Scientist: The target is an Nlp-family transcriptional regulator from Rhodospirillales, possibly just one domain of it: MALANQHPEDVKAAVRKTGITLTALGIRAGIPGATVRKCLYTPCPKGNRVVADYLGLDLFALWPEWYDRDGNRLSSRSRKTSAARSAGHRQKAAAA

The starting binder is an antibody Fv: VH: EVQLQQSGPELVKPGASVKVSCKASGYTFTNYPLYWVKQNHGESLEWIAYIDTFNGDTFYNQKFQGKATVTLDKSSSTAFMHLNSLTSEDSAVYYCARIHGALNFWGQGTLVTVSA VL: QAVVTQESALTTSPGETVTLTCRSSTGAALDSYGVNWVQEKPDHLFSGLIGVLNYRAPGVPARFSGSLTGDKAVLTITGAQTEDEAIYFCALWDDKHLVFGGGTKLTVL

Co-folded model of the target and the binder:
């Protein structure tokens, strides 16, 4: 099955189930609430990392269309080249 | 290394009060809410309360309204739960926990024994 | 008010696959963002196993996996080991309320 990003409303609900809003998460992380909300729809590494860290998930777990397994931002060529390098590199480094 | 270190066991008489502490380390205390959980003699778990460590907002299980009061000291990264008017039914192990998202971190538990 | 039901006890053997279930009394389909699994080992040692998106917490052995089937959350232990003898709780979110199941005592003989 092709990997797909988590639906923005599902991510929003996941944050709200912990008792806070995306705006509140933004305030405590020092970023605008609008940035946290928009990062669910378009790649925004700062906002994406804030949300992922809060939920205790990897960027790849939430947004496999935007990030590789190492959390590096994907480009149009990354699936063919850097995904192979990142997978090999990450697997060996993460064996700890 | 997230750690939640709770205060030691309490042996108290009926009618007394107890204050359980939960000191957080290994993460930014105000970034994540904390939960208080009671483990009954039958090993069942009951959620007691939630506290937003950023702004101090609390939400209580109705069963524990008036019984439990949860507070914070942000400067020491410590949460507190005060239990009042103790009876033998309050004898239990009490936990603080960071139960949110994909990850759960639990304190070691605080045994409270209410004995005449 | 939702009641969360789990098997009270299960017995398995080393190397066997065992499944633990968790169900809300409402019968409603479960949301993968609303289910958590927690293990209690002897001496009140609680640790999270499976969280949001059936995500396995770092350090949890790969033999543990979570899944959802309609109104059931399922924890599967593929190739149970003697150290898996423990009590397993599921926790379900009902709005801001966290509701624990009664716990399943797993014995590995």
């Amino acid at each position: 099955m092709a990997l797909a990003n988590q639906h923005p409303e599902d991510v929003k609900a996941a944050v709200r189930k912990t008792g806070i809003t995306l705006t509140a998460l933004g305030i405590r992380a020092g970023i605008p609430g609008a940035t946290v909300r928009k990062c669910l729809y378009t790649p925004c590494p700062k906002g994406n990392r804030v949300v992922a860290d809060y939920l205790g998930l990897d960027l790849f777990a939430l947004w496999p269309e935007w990030y590789d397994r190492d959390g590096n931002r994907l480009s149009s060529r990354s699936r063919k080249t850097s995904a192979a390098r990142s997978a090999g590199h990450r697997q060996k480094a993460a064996a700890a | 290394e997230v750690q939640l270190q709770q205060s030691g066991p309490e042996l108290v008489k009926p009618g007394a009060s107890v204050k359980v502490s939960c000191k957080a380390s290994g993460y930014t205390f105000t970034n994540y809410p904390l939960y208080w959980v009671k483990q009954n003699h039958g090993e069942s778990l009951e959620w007691i309360a939630y506290i937003d460590t950023f702004n101090g907002d609390t939400f209580y299980n109705q069963k524990f309204q008036g019984k439990a009061t949860v507070t914070l000291d942000k400067s020491s990264s410590t949460a507190f739960m005060h239990l009042n008017s103790l009876t033998s039914e309050d004898s239990a192990v009490y936990y603080c926990a960071r139960i949110h998202g994909a990850l759960n971190f639990w304190g070691q538990g605080t045994l409270v024994t209410v004995s005449a | 008010q939702a009641v969360v039901t789990q098997e009270s006890a299960l017995t398995t053997s080393p190397g066997e696959t065992v499944t633990l279930t968790c169900r809300s009394s409402t019968g409603a389909a479960l949301d993968s963002y609303g289910v958590n699994w927690v293990q209690e080992k002897p001496d009140h040692l609680f640790s999270g196993l499976i969280g949001v998106l059936n995500y396995r917490a770092p350090g949890v052995p790969a033999r543990f996996s979570g899944s959802l089937t309609g109104d059931k959350a399922v924890l599967t232990i593929t190739g149970a080991q003697t150290e898996d003898e423990a009590i397993y709780f599921c926790a379900l979110w009902d709005d801001k309320h966290l509701v624990f199941g009664g716990g399943t005592k797993l014995t590995v003989l």

Where does it sit?

Colleague: On a largely helical surface that includes target Lys17, Thr18, Arg28 and Tyr54, with loop residues such as Gly19 and Leu57 alongside. Numbering is sequential along each chain, not an antibody scheme. All structures here are computed, and each mutation's effect is judged from the predicted interface, not measured. Each candidate is compared with the reference, the best design so far.

Scientist: What about heavy-chain Y50E with light-chain W93D? Tyr50 hydrogen-bonds to the backbone of target Thr18 and Gly19, and Trp93 rests against target Lys17.

Colleague: The candidate scores far below the reference, with no reliable placement on the target. Trading both rings for acids probably removes too much packing surface, even with a lysine nearby, though neither mutation can be blamed individually.

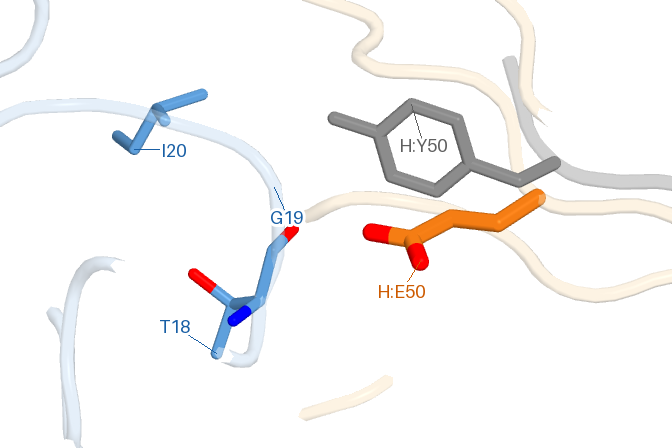
Heavy-chain Y50E overlaid on the earlier pose near target Thr18, Gly19 and Ile20, with the old side chain gray, the new one orange and target residues blue. Here and below, any dashes link polar atoms that lie close in one sampled model; some don't hold up in repeat predictions, and the text doesn't count them.

Scientist: And heavy-chain T30W? Thr30 only grazes target Arg28.

Colleague: The score is about level, so Thr30 stays. Tryptophan also just grazes Arg28, and heavy-chain Tyr32 loses its hydrogen bond to the backbone of target Asp53. The position seems too peripheral for bulk to help.

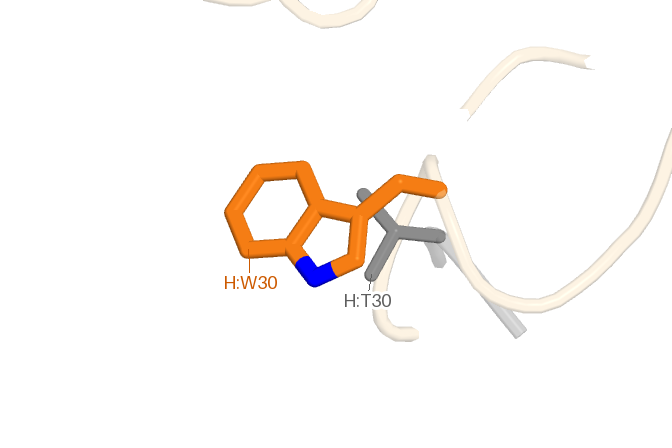
Heavy-chain T30W, with no target residue close enough to draw.

Scientist: What happens with light-chain L53F/D95E? Leu53 lies against target Gln6 and Leu57, while Asp95 has no consistent contact.

Colleague: The modelled interface improves, and this becomes the reference. Phe53 keeps those neighbours and adds target Asp10, Ala14 and Leu62, while Glu95 brushes the target from Arg16 to Gly19. Light-chain Tyr33 gains packing on target Ala13 and Lys17 but loses its bond to Gln6. The ring plausibly fills a partly hydrophobic patch better, though the mutations are not tested separately.

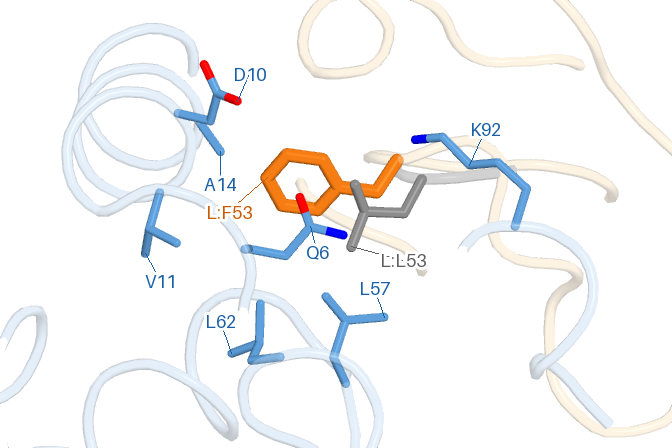
Light-chain L53F among target Gln6, Asp10, Ala14, Leu57 and Leu62.

Scientist: How about light-chain Y55F, where the tyrosine sits against target Leu57 and Ala61?

Colleague: Predicted binding is essentially unchanged, and tyrosine is retained. Phenylalanine covers the same residues, suggesting the hydroxyl adds little here.

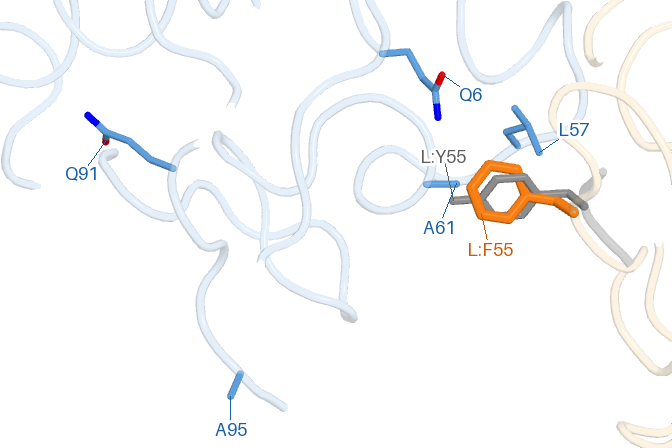
Light-chain Y55F near target Gln6, Leu57 and Ala61.

Scientist: Take light-chain W93L. Trp93 now both leans on target Lys17 and hydrogen-bonds to its backbone.

Colleague: This scores above the reference and replaces it. Leucine gives up the hydrogen bond but contacts both Lys17 and Thr18, and light-chain Glu95 forms a backbone-to-backbone bond with Lys17. Leucine may fit the nonpolar parts of those target side chains while letting its loop settle closer.

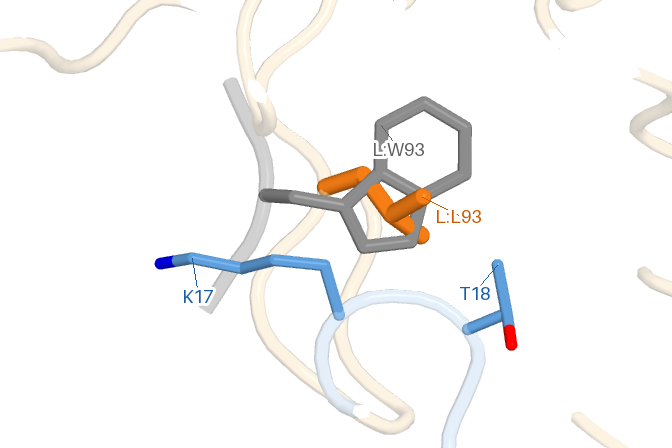
Light-chain W93L beside target Lys17 and Thr18.

Scientist: What of heavy-chain Y35K with light-chain L93Y? Tyr35 skims target Lys17 and Thr18, where Leu93 packs.

Colleague: There is no clear change, so neither is adopted. Lys35 finds no stable partner, Tyr93 hardly reaches Lys17, and light-chain Asp31 loses its salt bridge to that lysine. A new hydrogen bond from light-chain Tyr55 to target Asp58 may compensate.

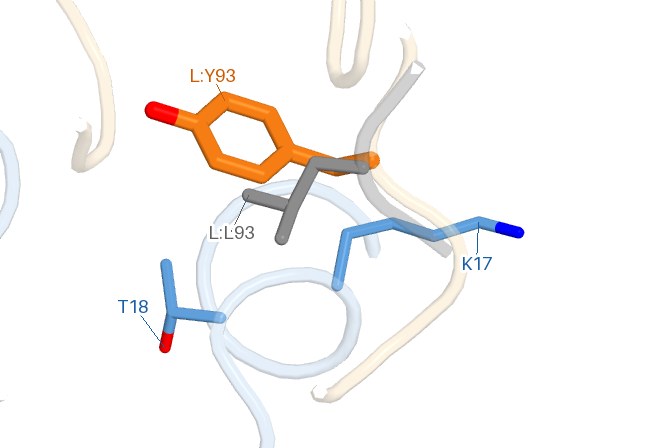
Light-chain L93Y near target Lys17 and Thr18.

Scientist: And heavy-chain Y32G/P33L? Tyr32 rests on target Tyr54, and Pro33 lightly touches target Thr18, Ile20 and Tyr54.

Colleague: Predicted binding is weaker, so the reference holds. Leu33 packs against Thr18, but Gly32 has no side chain to cover Tyr54, and heavy-chain Tyr50 loses its bond to the Thr18 backbone. Lost aromatic packing and a looser loop could both contribute.

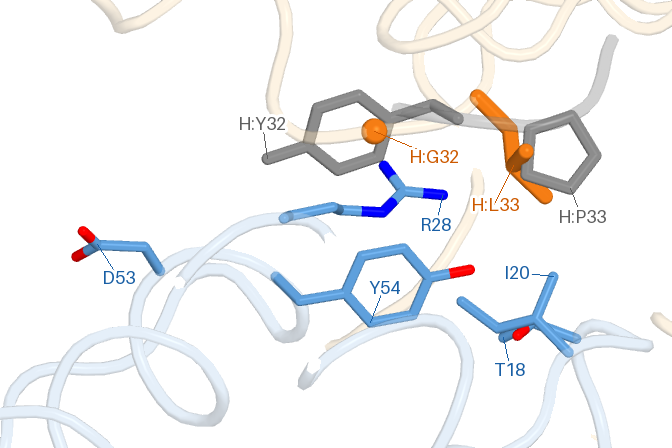
Heavy-chain Y32G/P33L near target Thr18, Ile20, Arg28, Asp53 and Tyr54.

Scientist: Consider heavy-chain F54Q with light-chain Y33F. Phe54 contacts target Ile27 and Arg28, and Tyr33 lies along target Asp10, Ala13, Ala14 and Lys17.

Colleague: The candidate roughly ties and is set aside. Gln54 keeps Arg28 but not Ile27, while Phe33 keeps all the tyrosine's packing. Apparently neither the Ile27 contact nor that hydroxyl is essential.

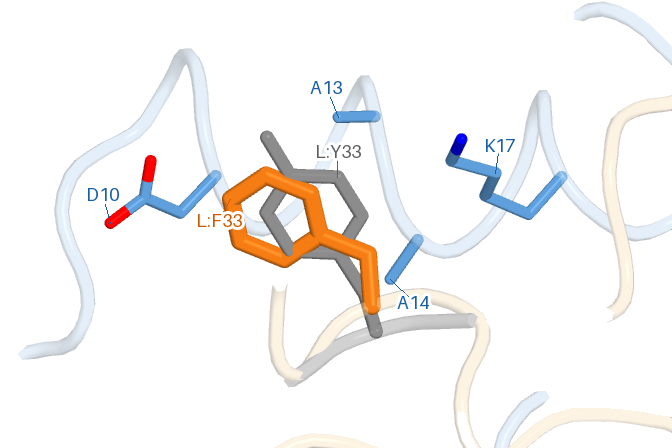
Light-chain Y33F along target Asp10, Ala13, Ala14 and Lys17.

Scientist: What about heavy-chain P33R with light-chain N54P? Pro33 has only glancing contact with target Thr18, Ile20 and Tyr54, and Asn54 has no regular partner.

Colleague: The modelled interface deteriorates sharply, and both are dropped. The binder shifts, with Arg33 just brushing target Thr18 and Gly19 and Pro54 meeting target Ala93. The bond from heavy-chain Tyr50 to Thr18 and the salt bridge from light-chain Asp31 to Lys17 disappear. Arginine may be too large for the space, or proline may distort its loop.

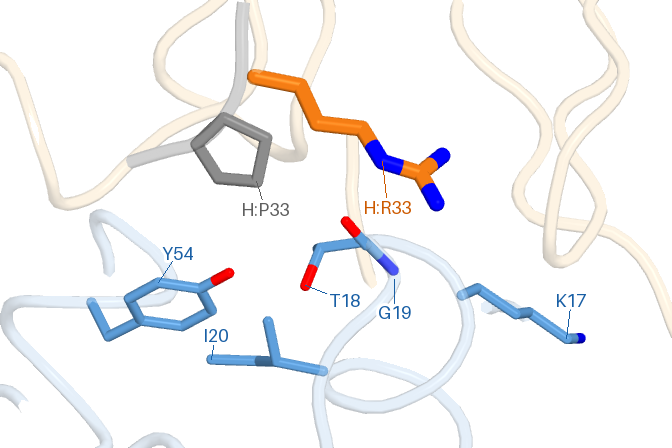
Heavy-chain P33R near target Lys17, Thr18, Gly19, Ile20 and Tyr54.

Scientist: And heavy-chain L103N? In the current reference, Leu103 has no lasting target contact.

Colleague: The score scarcely moves, so leucine remains. Asparagine only skims target Gly56, apparently with no partner for its amide.

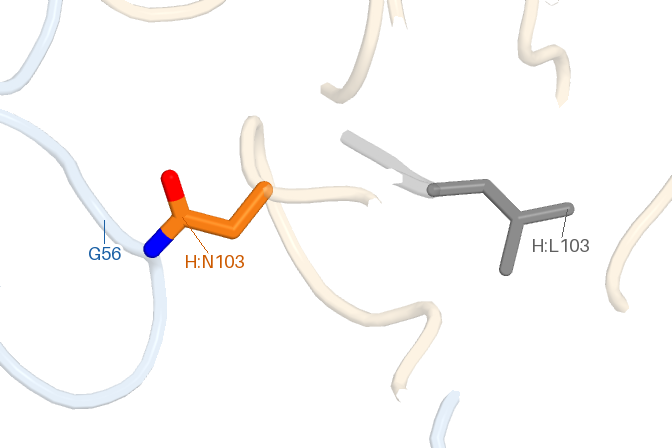
Heavy-chain L103N near target Gly56, with the old binder overlaid on the new pose.

Scientist: How does light-chain Y55K fare? Tyr55 covers target Leu57 and Ala61, and now hydrogen-bonds to the Ala61 backbone.

Colleague: About the same, and it is not kept. Lysine still lies against Leu57, presumably through its hydrocarbon stem, but loses Ala61. Elsewhere, light-chain Glu95 gains a salt bridge to target Arg16, which may offset that.

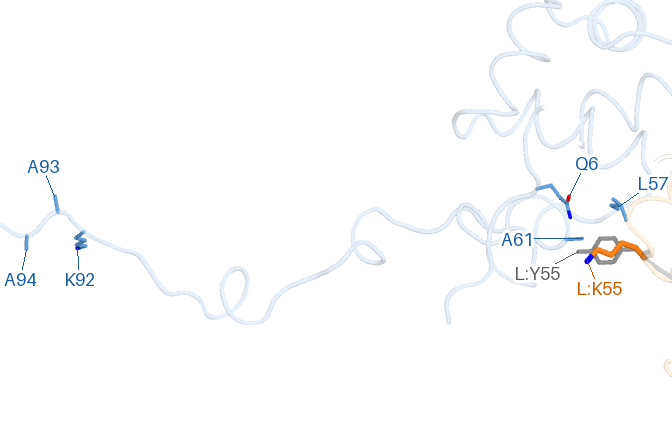
Light-chain Y55K near target Gln6, Leu57 and Ala61.

Scientist: What about heavy-chain Y35S with light-chain Y33W? Tyr35 grazes target Lys17 and Thr18, while Tyr33 spans the target helix from Asp10 to Lys17.

Colleague: It scores below the reference, which stands. Ser35 makes no dependable contact, and Trp33 keeps only a faint touch on Lys17. Light-chain Asp31 and Leu93 lose their hold on that lysine too. Since phenylalanine preserved the packing, tryptophan may be too bulky, although the serine could share responsibility.

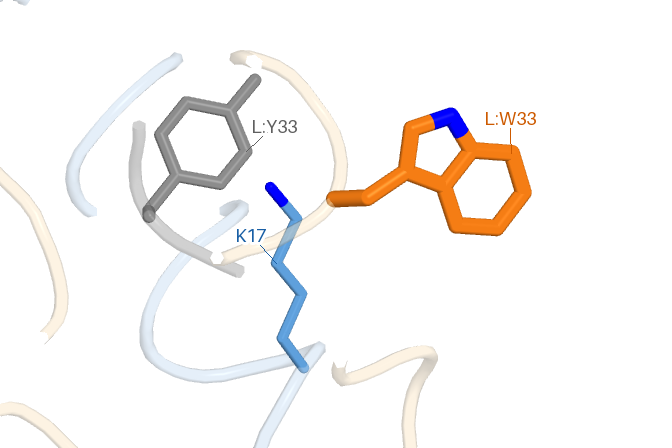
Light-chain Y33W near target Lys17, with the old binder overlaid on the new pose.

Scientist: And light-chain F53P/L93T? Phe53 sits among target Gln6, Asp10, Ala14, Leu57 and Leu62, and Leu93 against target Lys17 and Thr18.

Colleague: Predicted binding is much weaker, and the candidate is discarded. No trustworthy pose emerges, so there are no new contacts to read. Shrinking both side chains probably strips away hydrophobic packing, and proline may also strain the backbone.

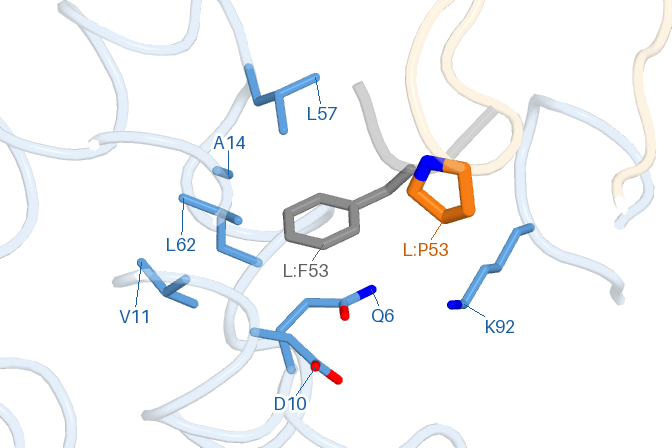
Light-chain F53P overlaid on the earlier pose among target Gln6, Asp10, Ala14, Leu57 and Leu62.

Scientist: What happens with heavy-chain H100Q/L103N? His100 currently hydrogen-bonds to the backbone of target Asp53 and Gly56 and rests on Gly56. Leu103 has no firm contact.

Colleague: Predicted binding is stronger, making this the reference. Gln100 packs against target Thr18 and Tyr54, and Asn103 hydrogen-bonds to the Tyr54 backbone. Because L103N alone made no difference, glutamine may either supply the gain or position the loop so that asparagine can bond.

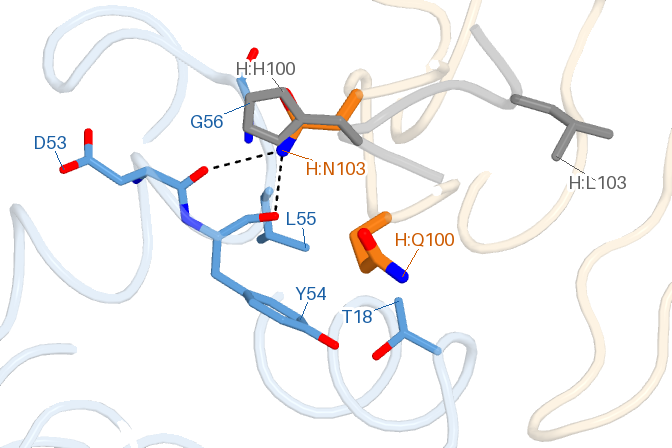
Heavy-chain H100Q/L103N near target Thr18, Asp53, Tyr54, Leu55 and Gly56.

Scientist: What about heavy-chain N103L with light-chain Y55F? Asn103 bonds to the target Tyr54 backbone, and Tyr55 covers target Leu57 and Ala61 while bonding to the Ala61 backbone.

Colleague: The modelled interface deteriorates, so neither goes forward. Phe55 keeps the packing without the bond, and Leu103 loses touch with the target. Heavy-chain Gln100 moves from target Thr18 and Tyr54 to Asp53 and Gly56, and heavy-chain Ala102 loses its backbone bond to target Leu55. Y55F was neutral in an earlier background, which suggests that Gln100 and Asn103 work as a pair.

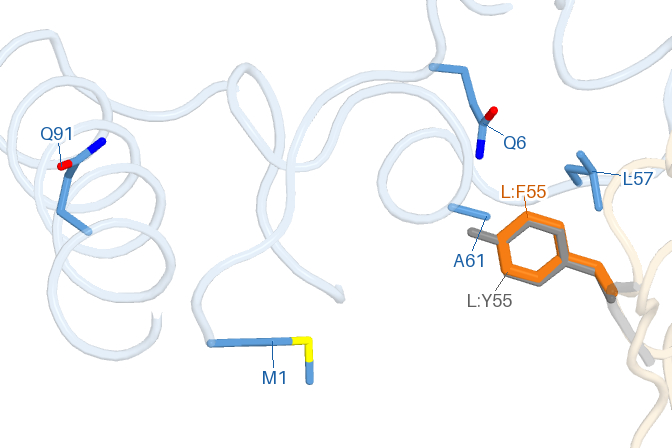
Light-chain Y55F near target Gln6, Leu57 and Ala61.

Scientist: And heavy-chain Y32L with light-chain P58F? Tyr32 lies on target Tyr54, and Pro58 just reaches target Gly56.

Colleague: That falls far below the reference and is rejected. Leu32 still meets Tyr54, but Phe58 has no consistent contact and the pose moves. Heavy-chain Tyr50 and Asn103 lose their bonds to the target backbone. Either the ring or the proline may help set the binding orientation.

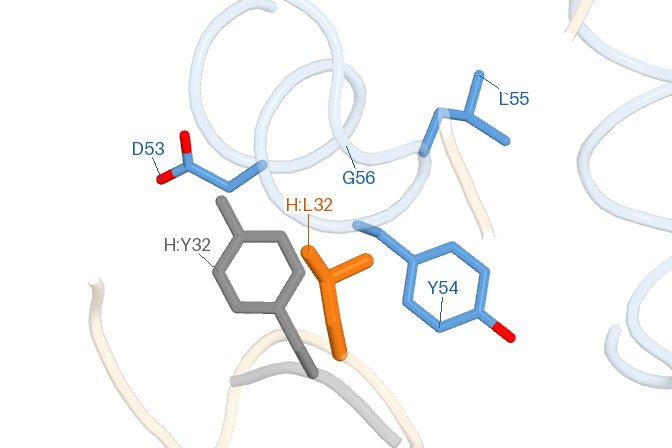
Heavy-chain Y32L near target Asp53, Tyr54, Leu55 and Gly56, with the old binder overlaid on the new pose.

Scientist: Which design is best overall?

Colleague: The one carrying heavy-chain H100Q/L103N and light-chain L53F/W93L/D95E. It scores far above the start, with a confidently predicted interface, though real binding is unknown.

Its sequence is: VH: EVQLQQSGPELVKPGASVKVSCKASGYTFTNYPLYWVKQNHGESLEWIAYIDTFNGDTFYNQKFQGKATVTLDKSSSTAFMHLNSLTSEDSAVYYCARIQGANNFWGQGTLVTVSA VL: QAVVTQESALTTSPGETVTLTCRSSTGAALDSYGVNWVQEKPDHLFSGLIGVFNYRAPGVPARFSGSLTGDKAVLTITGAQTEDEAIYFCALLDEKHLVFGGGTKLTVL

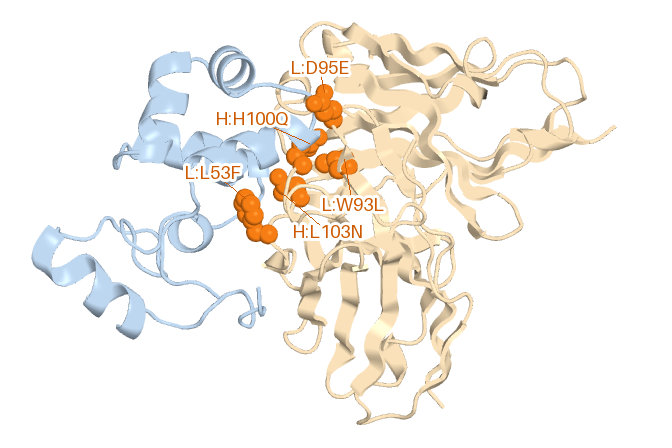
The final complex, with the target pale blue, the binder pale orange and side chains that differ from the start as orange spheres.

Scientist: So what does this target want from a binder?

Colleague: On the light-chain side, the predictions favor phenylalanine at 53 against target Ala14 and Leu57, a tyrosine-sized ring at 33 along the helix, and leucine at 93 against target Lys17 and Thr18. Acidic light-chain side chains complement the basic patch, with Asp31 and Asp94 pairing with target Lys17, and Glu95 with Arg16.

On the heavy-chain side, they favor Tyr32 on target Tyr54, Tyr50 bonding to the target Thr18 backbone, and the amides Gln100 and Asn103 together around target Tyr54. Heavy-chain Asp52 pairs with target Arg28, though it was never varied. Heavy-chain 30 and 54 and light-chain 55 appear more forgiving.

The cautions all come from paired mutations. The predictions disfavor acids replacing the rings at heavy-chain 50 and light-chain 93, small residues at light-chain 53 and 93, tryptophan at light-chain 33, loss of the ring at heavy-chain 32, and moving prolines into or out of the loops bordering the site.